# Reading a nanobody interface on a DUF1642 protein

Our target is a DUF1642 domain-containing protein, or possibly one domain of it. The site combines a helix near its N-terminus with short helices and loops from much later in the chain.

Here is the target: MKNIEYEIAELELKKFFSLVDNDQMYYMPRCVVDKVWHEKLENEEEYKEFCRKYSEAYIQHKENKGEGILPWVPKYENKFGKLSPAWFTNEEGNVNTEIYDKYIKEGDIRVEWDCAPISTTD

And here is our starting nanobody: QVQLVESGGGLVQAGGSLRLSCAASGITIEDAIMGWYRQAPGKERELVAGIWGSGRWTYYADSVKGRFTISRDNAKNTVYLQMNSLKPEDTAVYYCAALTLGEGSPQYWGQGTQVTVSS

In silico complex, binder last:
């Protein structure tokens, strides 16, 4: 059975996939949500079904390294509200509470990312 | 030995309220992600609410937002689920779960408490 952290991260990944479009860059920060994305990529049939259910198109995973402000967060917040702590939890399960608290207080945060989606509808 | 013991379930009319408690031993809930799951007959267990840190981070499933509130009392090592405006669809066995922080940490489960909401 999937644990609490995985389930929350998976729900966040579903939300993220529902937002992906050609309007901007959807940088994926280094966090437990990204970990779940990588795990789903290991099973091609599961991943195809996940994309079919939660996004408009098949989402390719592409390396894209950088840091900065995530441009898609306003779109996420308009639809879903504030980001959950899963976006601030590293792959070892440790929450960066300082950055999360800053996000909640100030709204913007700088993060590092390794990946971005590419939609095949392009 | 880690033990999670749920209490507070029962029969309630639609629109009513219940408060579930989960008393933990063998772990310190302050150092864990605590959650409530539920399982209706013939359905898979689903995460309903979660709480991280000193209560600053909470999660709620869409089906319960605005009606359920998760909380914890670190001094009593106890987690609560306040359930208001109950609906027949909320009928299920409710389970407390705990995930200790750190790589490879196991998730622990309580034995569950029945909540039945009559129309």
């Amino acid at each position: 059975m999937k644990n609490i952290e995985y389930e929350i991260a998976e729900l966040e990944l579903k939300k993220f996939f529902s937002l992906v479009d050609n309007d901007q860059m959807y940088y994926m920060p280094r966090c437990v949500v990204d970990k779940v994305w990588h795990e789903k990529l290991e099973n091609e049939e599961e991943y195809k079904e996940f994309c079919r259910k939660y996004s408009e198109a098949y989402i390719q995973h592409k390396e894209n390294k950088g840091e900065g402000i995530l441009p898609w967060v306003p779109k996420y917040e308009n639809k879903f509200g504030k980001l959950s702590p899963a976006w601030f939890t590293n792959e070892e399960g440790n929450v960066n509470t300082e950055i999360y608290d800053k996000y909640i207080k100030e709204g913007d945060i700088r993060v590092e990312w390794d990946c971005a989606p590419i939609s095949t509808t392009d | 030995q880690v033990q999670l013991v749920e209490s507070g379930g029962g029969l309630v009319q639609a629109g009513g309220s219940l408060r579930l408690s989960c008393a933990a031993s063998g772990i310190t809930i302050e150092d864990a992600i605590m959650g409530w799951y539920r399982q209706a007959p013939g359905k898979e267990r689903e995460l309903v609410a979660g709480i991280w840190g000193s209560g600053r981070w909470t999660y709620y499933a869409d089906s319960v937002k605005g009606r359920f509130t998760i909380s914890r009392d670190n001094a009593k090592n106890t987690v609560y689920l306040q359930m208001n405006s109950l609906k027949p669809e909320d009928t299920a066995v409710y389970y407390c779960a705990a995930l200790t922080l750190g790589e490879g940490s196991p998730q622990y489960w309580g034995q569950g408490t029945q909540v039945t909401v009559s129309s």

We number each chain sequentially, without an antibody numbering scheme. Every complex we discuss is a computed model, and every outcome is a prediction rather than a measurement. We compare each variant with the parent sequence, the best design so far, and carry replacements forward only when they improve on it.

## Q107E

We begin in CDR3, where Q107 rests against target N3 and I4 and hydrogen-bonds to the I4 backbone. Against the target, the Q107E variant is predicted to perform far worse than the parent sequence. The model cannot place it with confidence. Glutamate lacks the amide's hydrogen-bond donor and brings negative charge toward an acidic helix, and either could be responsible.

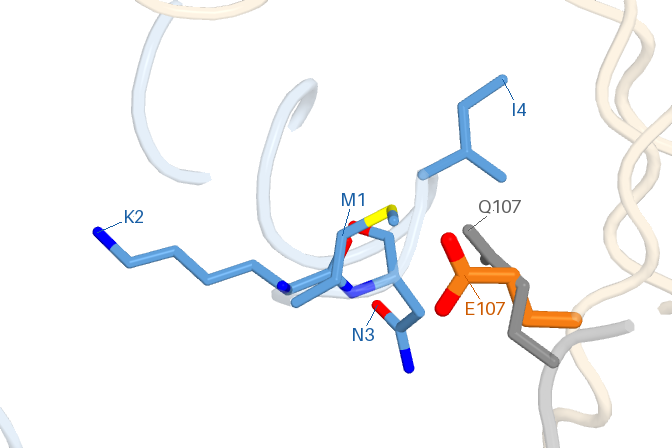
Q107E beside target M1, K2, N3 and I4, with the old side chain gray, the new one orange and the target's residues blue. In every panel, a dashed line is a polar contact in that particular model; some don't hold up in repeat predictions, and the text doesn't count them.

## S105R

Nearby, S105 has no lasting contact with the target. When S105R is applied, predicted binding strengthens, giving us a new parent sequence. The arginine forms a salt bridge with target E5, which plausibly outweighs a lost contact between binder W52 and target V95.

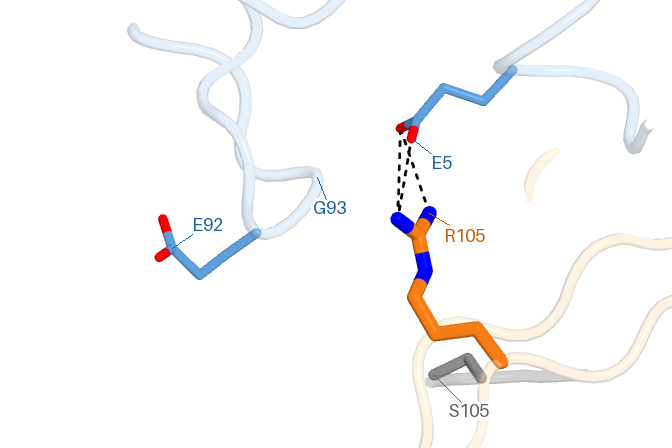
S105R with target E5, E92 and G93.

## Y59H

Over in CDR2, Y59 lies against target I8 and L11. Seemingly, the Y59H variant's predicted affinity matches the parent's. The smaller ring keeps I8 and lets go of L11, suggesting that this second contact is dispensable.

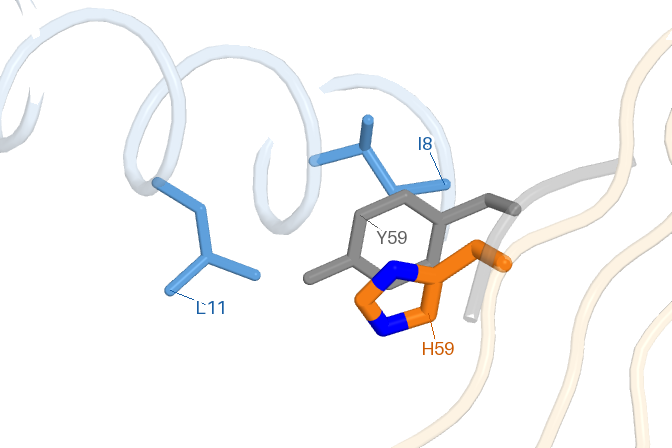
Y59H with target I8 and L11.

## E103G

In CDR3, E103 does not consistently meet the target. The E103G variant is expected to perform on par with the parent sequence. Glycine makes no stable contact either, so the side chain probably contributes little.

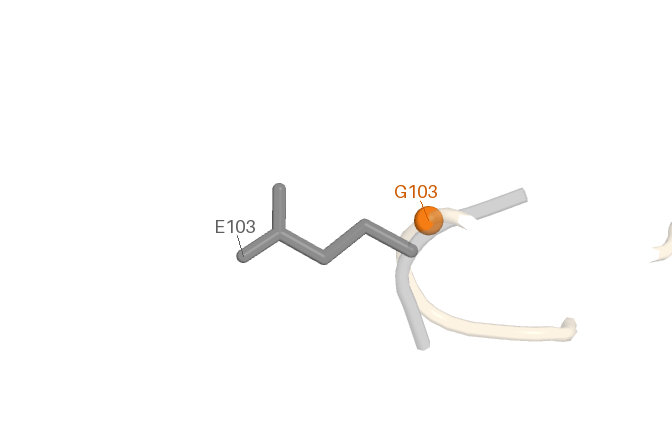
E103G, with the old binder laid onto the new pose and no target residue close enough to draw.

## G35S

G35, in CDR1, just grazes target I4. With G35S, modelled binding should weaken drastically. Serine also grazes I4, but look at its neighbors: binder Y37 loses its packing with target I4 and E7, and binder Y59 loses target L11. Binder R105 also ends up near the like-charged target K35. Perhaps even a small side chain crowds this spot.

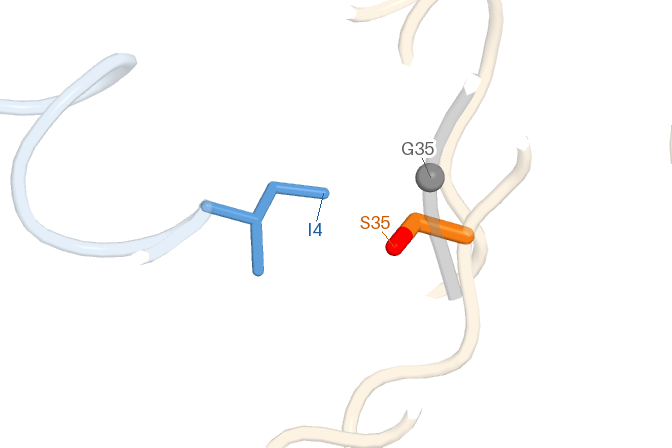
G35S with target I4.

## W57K

W57, in CDR2, covers target P85, V95, T97 and Y100. The W57K variant's predicted affinity comes out lower than the parent's. Lysine reaches the same residues, and binder W52 regains target V95, so the contacts alone don't explain it. A flexible, charged chain may be a poor substitute for a broad ring on this largely nonpolar patch.

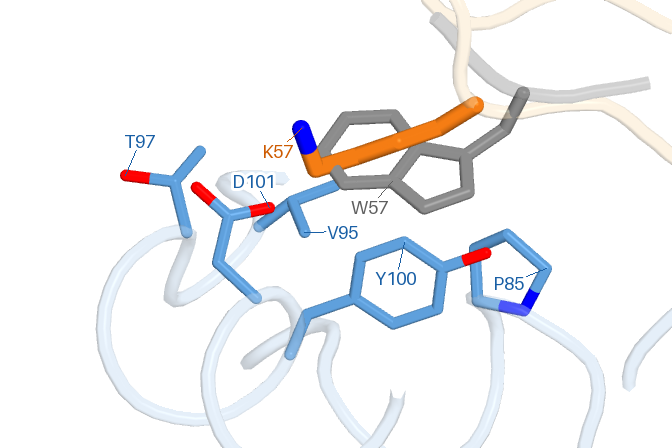
W57K with target P85, V95, T97, Y100 and D101.

## A97G

At the base of CDR3, A97 brushes target I4. Against the target, A97G is predicted to perform worse than the parent sequence. That light contact disappears with the methyl group. We may be leaving a small cavity, or making the backbone too flexible.

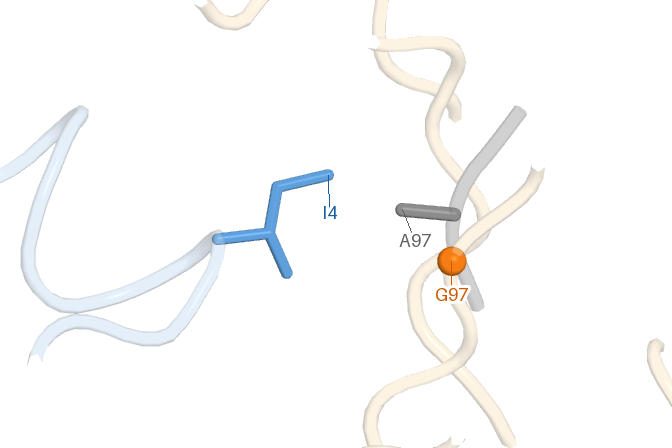
A97G with target I4.

## G55L

Back in CDR2, G55 has no persistent partner on the target. When G55L is applied, binding is expected to strengthen, and this variant becomes the parent sequence. Leucine settles against target P85, V95 and Y100. Binder R56 loses its salt bridge to target D101, but covering that hydrophobic surface apparently more than compensates.

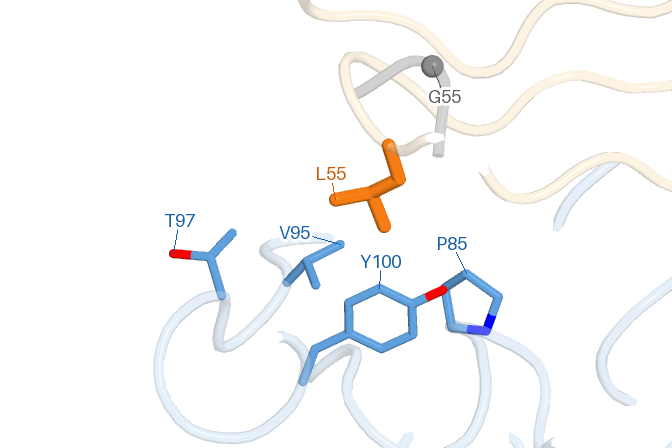
G55L with target P85, V95, T97 and Y100, the old binder laid onto the new pose.

## L99K

L99, in CDR3, leans on target N3 and E5. Seemingly, L99K leaves the computed affinity about the same. Lysine meets target N3 and I4, and binder E103 gains a salt bridge to target K35. Meanwhile binder R105 loses target E5 and E92, and binder L55 loses target V95. These shifts may roughly cancel.

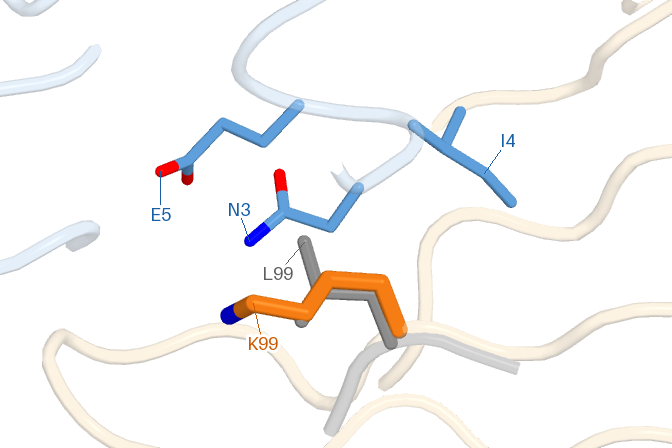
L99K with target N3, I4 and E5.

## R56T and R105S

Now consider two arginines. R56, in CDR2, has no regular target contact at this point, while R105 forms its salt bridge to target E5 and touches target E92. The variant with R56T and R105S is predicted to perform better than the parent sequence, and takes its place.

Neither new side chain engages the target. Instead, binder L47 gains contact with target I4 and I8, and binder W52 hydrogen-bonds to target T89. The nanobody may simply sit better, though we cannot credit either replacement alone. Notice that the once helpful arginine at 105 is serine again.

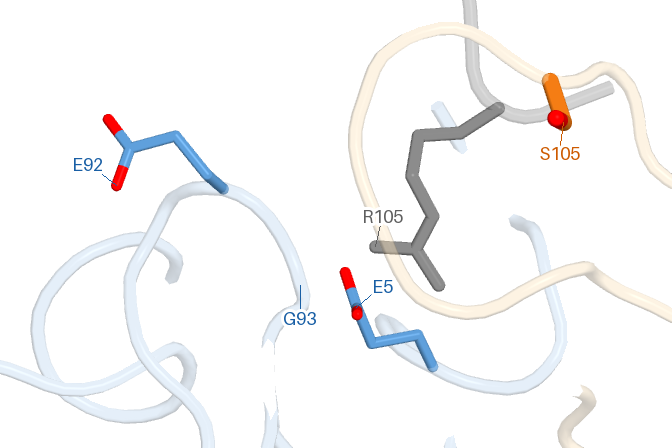
R105S with target E5, E92 and G93.

## L101I

L101, in CDR3, sits against target G93 and V95. With L101I, predicted binding should stay much as it is. Isoleucine only skims target G93 and N94. Binder W52 picks up target V95, perhaps compensating, although its hydrogen bond goes, as does binder L47's contact with target I8.

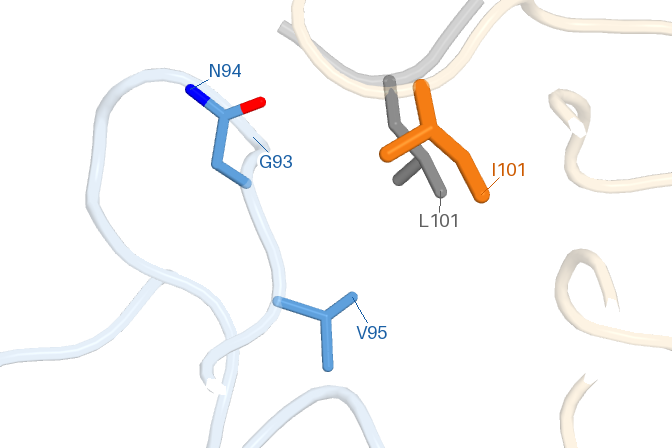
L101I with target G93, N94 and V95.

## P106R

P106, also in CDR3, stays clear of the target. The P106R variant's modelled affinity appears lower than the parent's. Arginine finds no partner, binder L47 loses target I4 and I8, and binder W52 loses its hydrogen bond to target T89. Proline may help indirectly by holding the loop's shape.

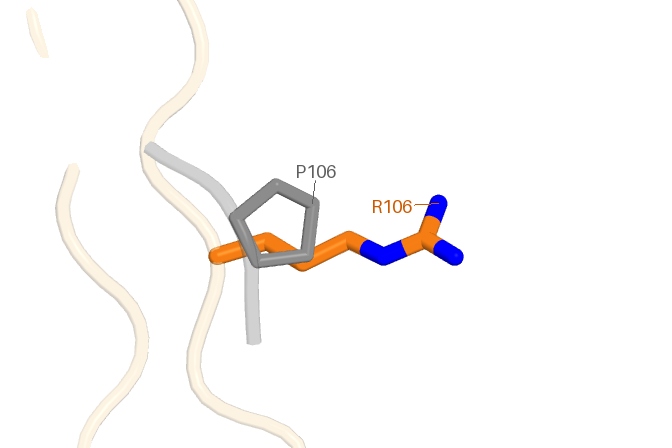
P106R, with no target residue close enough to draw.

## L55M

L55 currently touches target P85 and Y100. Against the target, L55M is predicted to perform on par with the parent sequence. Methionine keeps both and adds target V95 and T97, while binder L101 loses target G93. Either hydrophobic chain seems adequate, and touching more residues brings no evident gain.

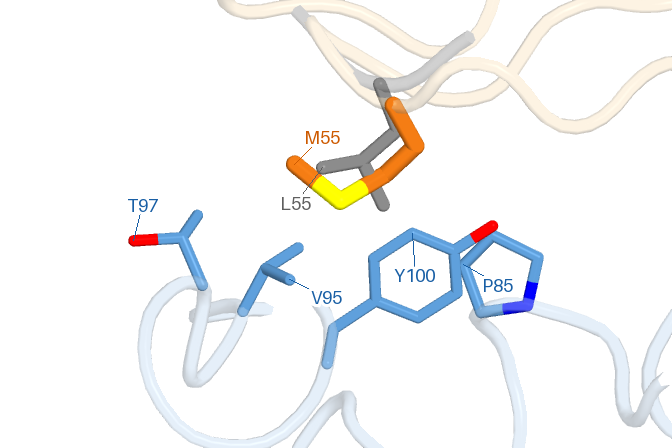
L55M with target P85, V95, T97 and Y100.

## I33V and L55I

I33, in CDR1, contacts target I4 and E5, and L55 contacts target P85 and Y100. When I33V and L55I are applied, predicted binding weakens sharply. Valine retains only I4, while isoleucine adds target V95 and T97. Binder W52 shifts toward target I4, losing E5, A86 and the T89 hydrogen bond. That rearrangement may be the cost, but either replacement could cause it.

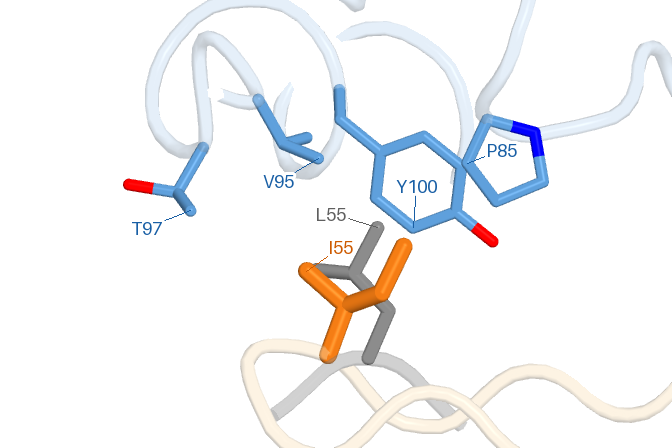
L55I with target P85, V95, T97 and Y100.

## L101I and E103A

L101 meets target G93 and V95, and E103 now brushes target E92. Seemingly, combining L101I with E103A leaves the predicted affinity unchanged. Isoleucine lightly touches target G93, N94 and V95, and alanine makes no firm contact. Binder W52 again trades its hydrogen bond for target V95, and binder Y37 and L47 each lose some packing. Both positions appear forgiving.

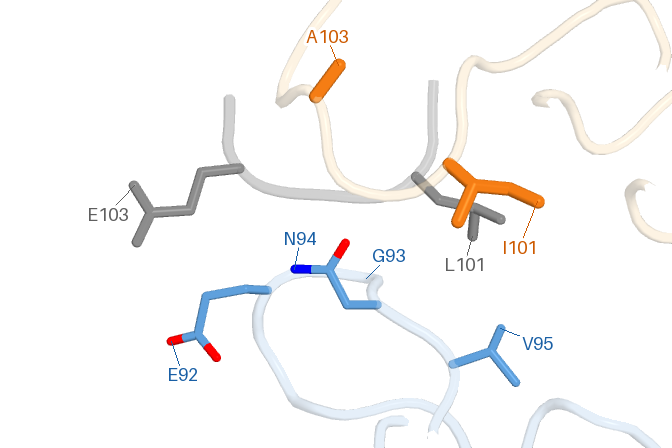
L101I and E103A with target E92, G93, N94 and V95.

## G102L and E103G

In CDR3, G102 makes a backbone-to-backbone hydrogen bond with target G93, next to E103's faint contact with target E92. The variant with G102L and E103G is expected to perform worse than the parent sequence. Leucine lies against target N94, the backbone bond moves to binder G103 and target E92, and binder L101 loses target G93. Since E103G was neutral in an earlier parent, we might suspect G102L, but it is never tested alone.

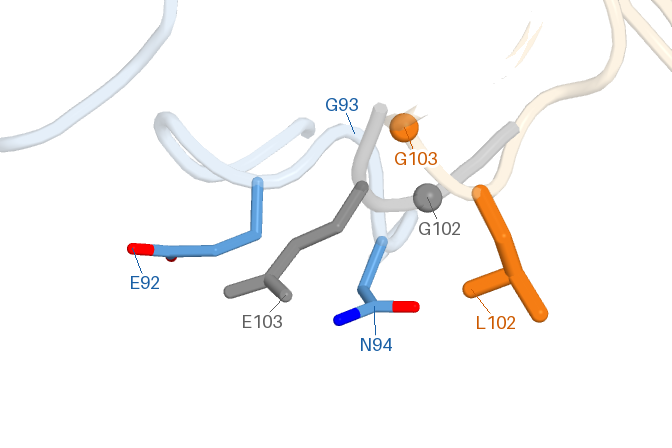
G102L and E103G with target E92, G93 and N94.

## G35I and G102T

Here we take two glycines: G35, grazing target I4, and G102, bonded to the target G93 backbone. With G35I and G102T, modelled binding should weaken greatly. The pose shifts, with isoleucine skimming target I4 and I8 and threonine skimming target N94. Despite new contacts elsewhere, binder I33 loses target I4 and E5, and binder L47 loses I4. Crowding at 35 would fit the G35S result, although G102T may contribute too.

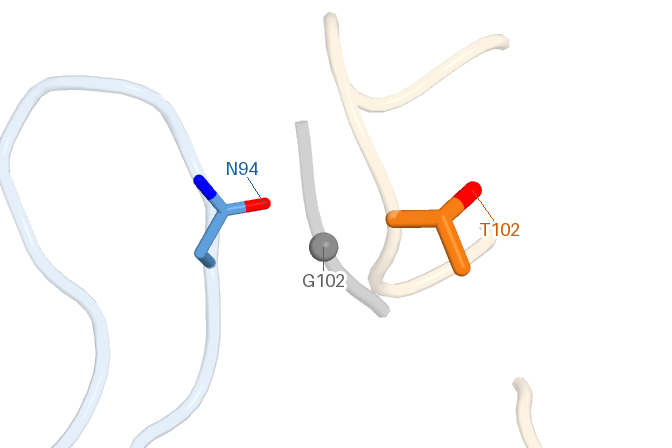
G102T with target N94, the old binder laid onto the new pose.

## L101F

We return to L101, against target G93 and V95. The L101F variant's computed affinity seems about equal to the parent's. Phenylalanine keeps only V95, which binder W52 also picks up, while binder L47 loses target I8. This position apparently accepts several hydrophobic shapes.

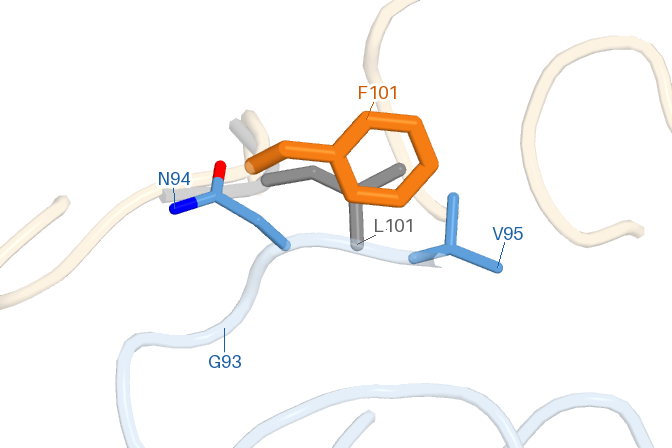
L101F with target G93, N94 and V95.

## What this target wants

Our best design carries G55L and R56T, with position 105 back at serine. Its modelled interface is confident, and it is predicted to bind far better than the starting nanobody.

Here is its sequence: QVQLVESGGGLVQAGGSLRLSCAASGITIEDAIMGWYRQAPGKERELVAGIWGSLTWTYYADSVKGRFTISRDNAKNTVYLQMNSLKPEDTAVYYCAALTLGEGSPQYWGQGTQVTVSS

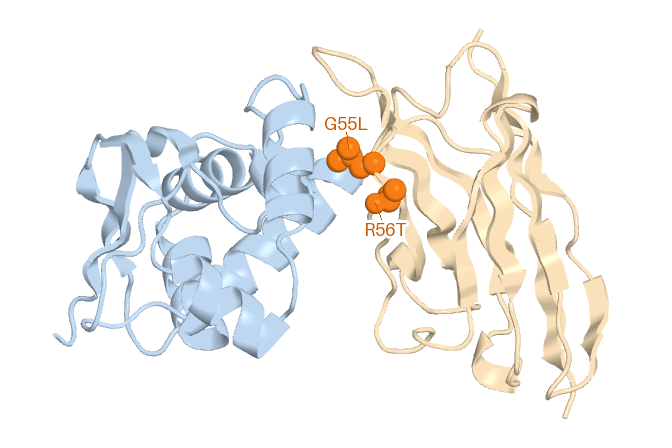
The whole final complex, with the target pale blue, the binder pale orange and the side chains that differ from the start as orange spheres.

The predictions favor a close, mostly hydrophobic fit around target I4 and I8, supplied by binder I33, Y37, L47 and L99. Polar anchors complete it: binder Y37 bonds to target E7, and Q107 to the target I4 backbone. Nearby, they favor the tiny G35 and A97.

On the target surface around P85, they favor tryptophans at binder positions 52 and 57, with leucine or methionine at 55 reaching target Y100. In CDR3, they favor a hydrophobic residue at 101, proline at 106 and, less certainly, glycine at 102 for its backbone bond. Positions 59, 99 and 103 tolerate the changes tried, and the best design needs neither arginine salt bridge.

What the predictions discourage is a side chain at 35, glutamate at 107, lysine at 57, glycine at 97, arginine at 106, and the pairing of I33V with L55I.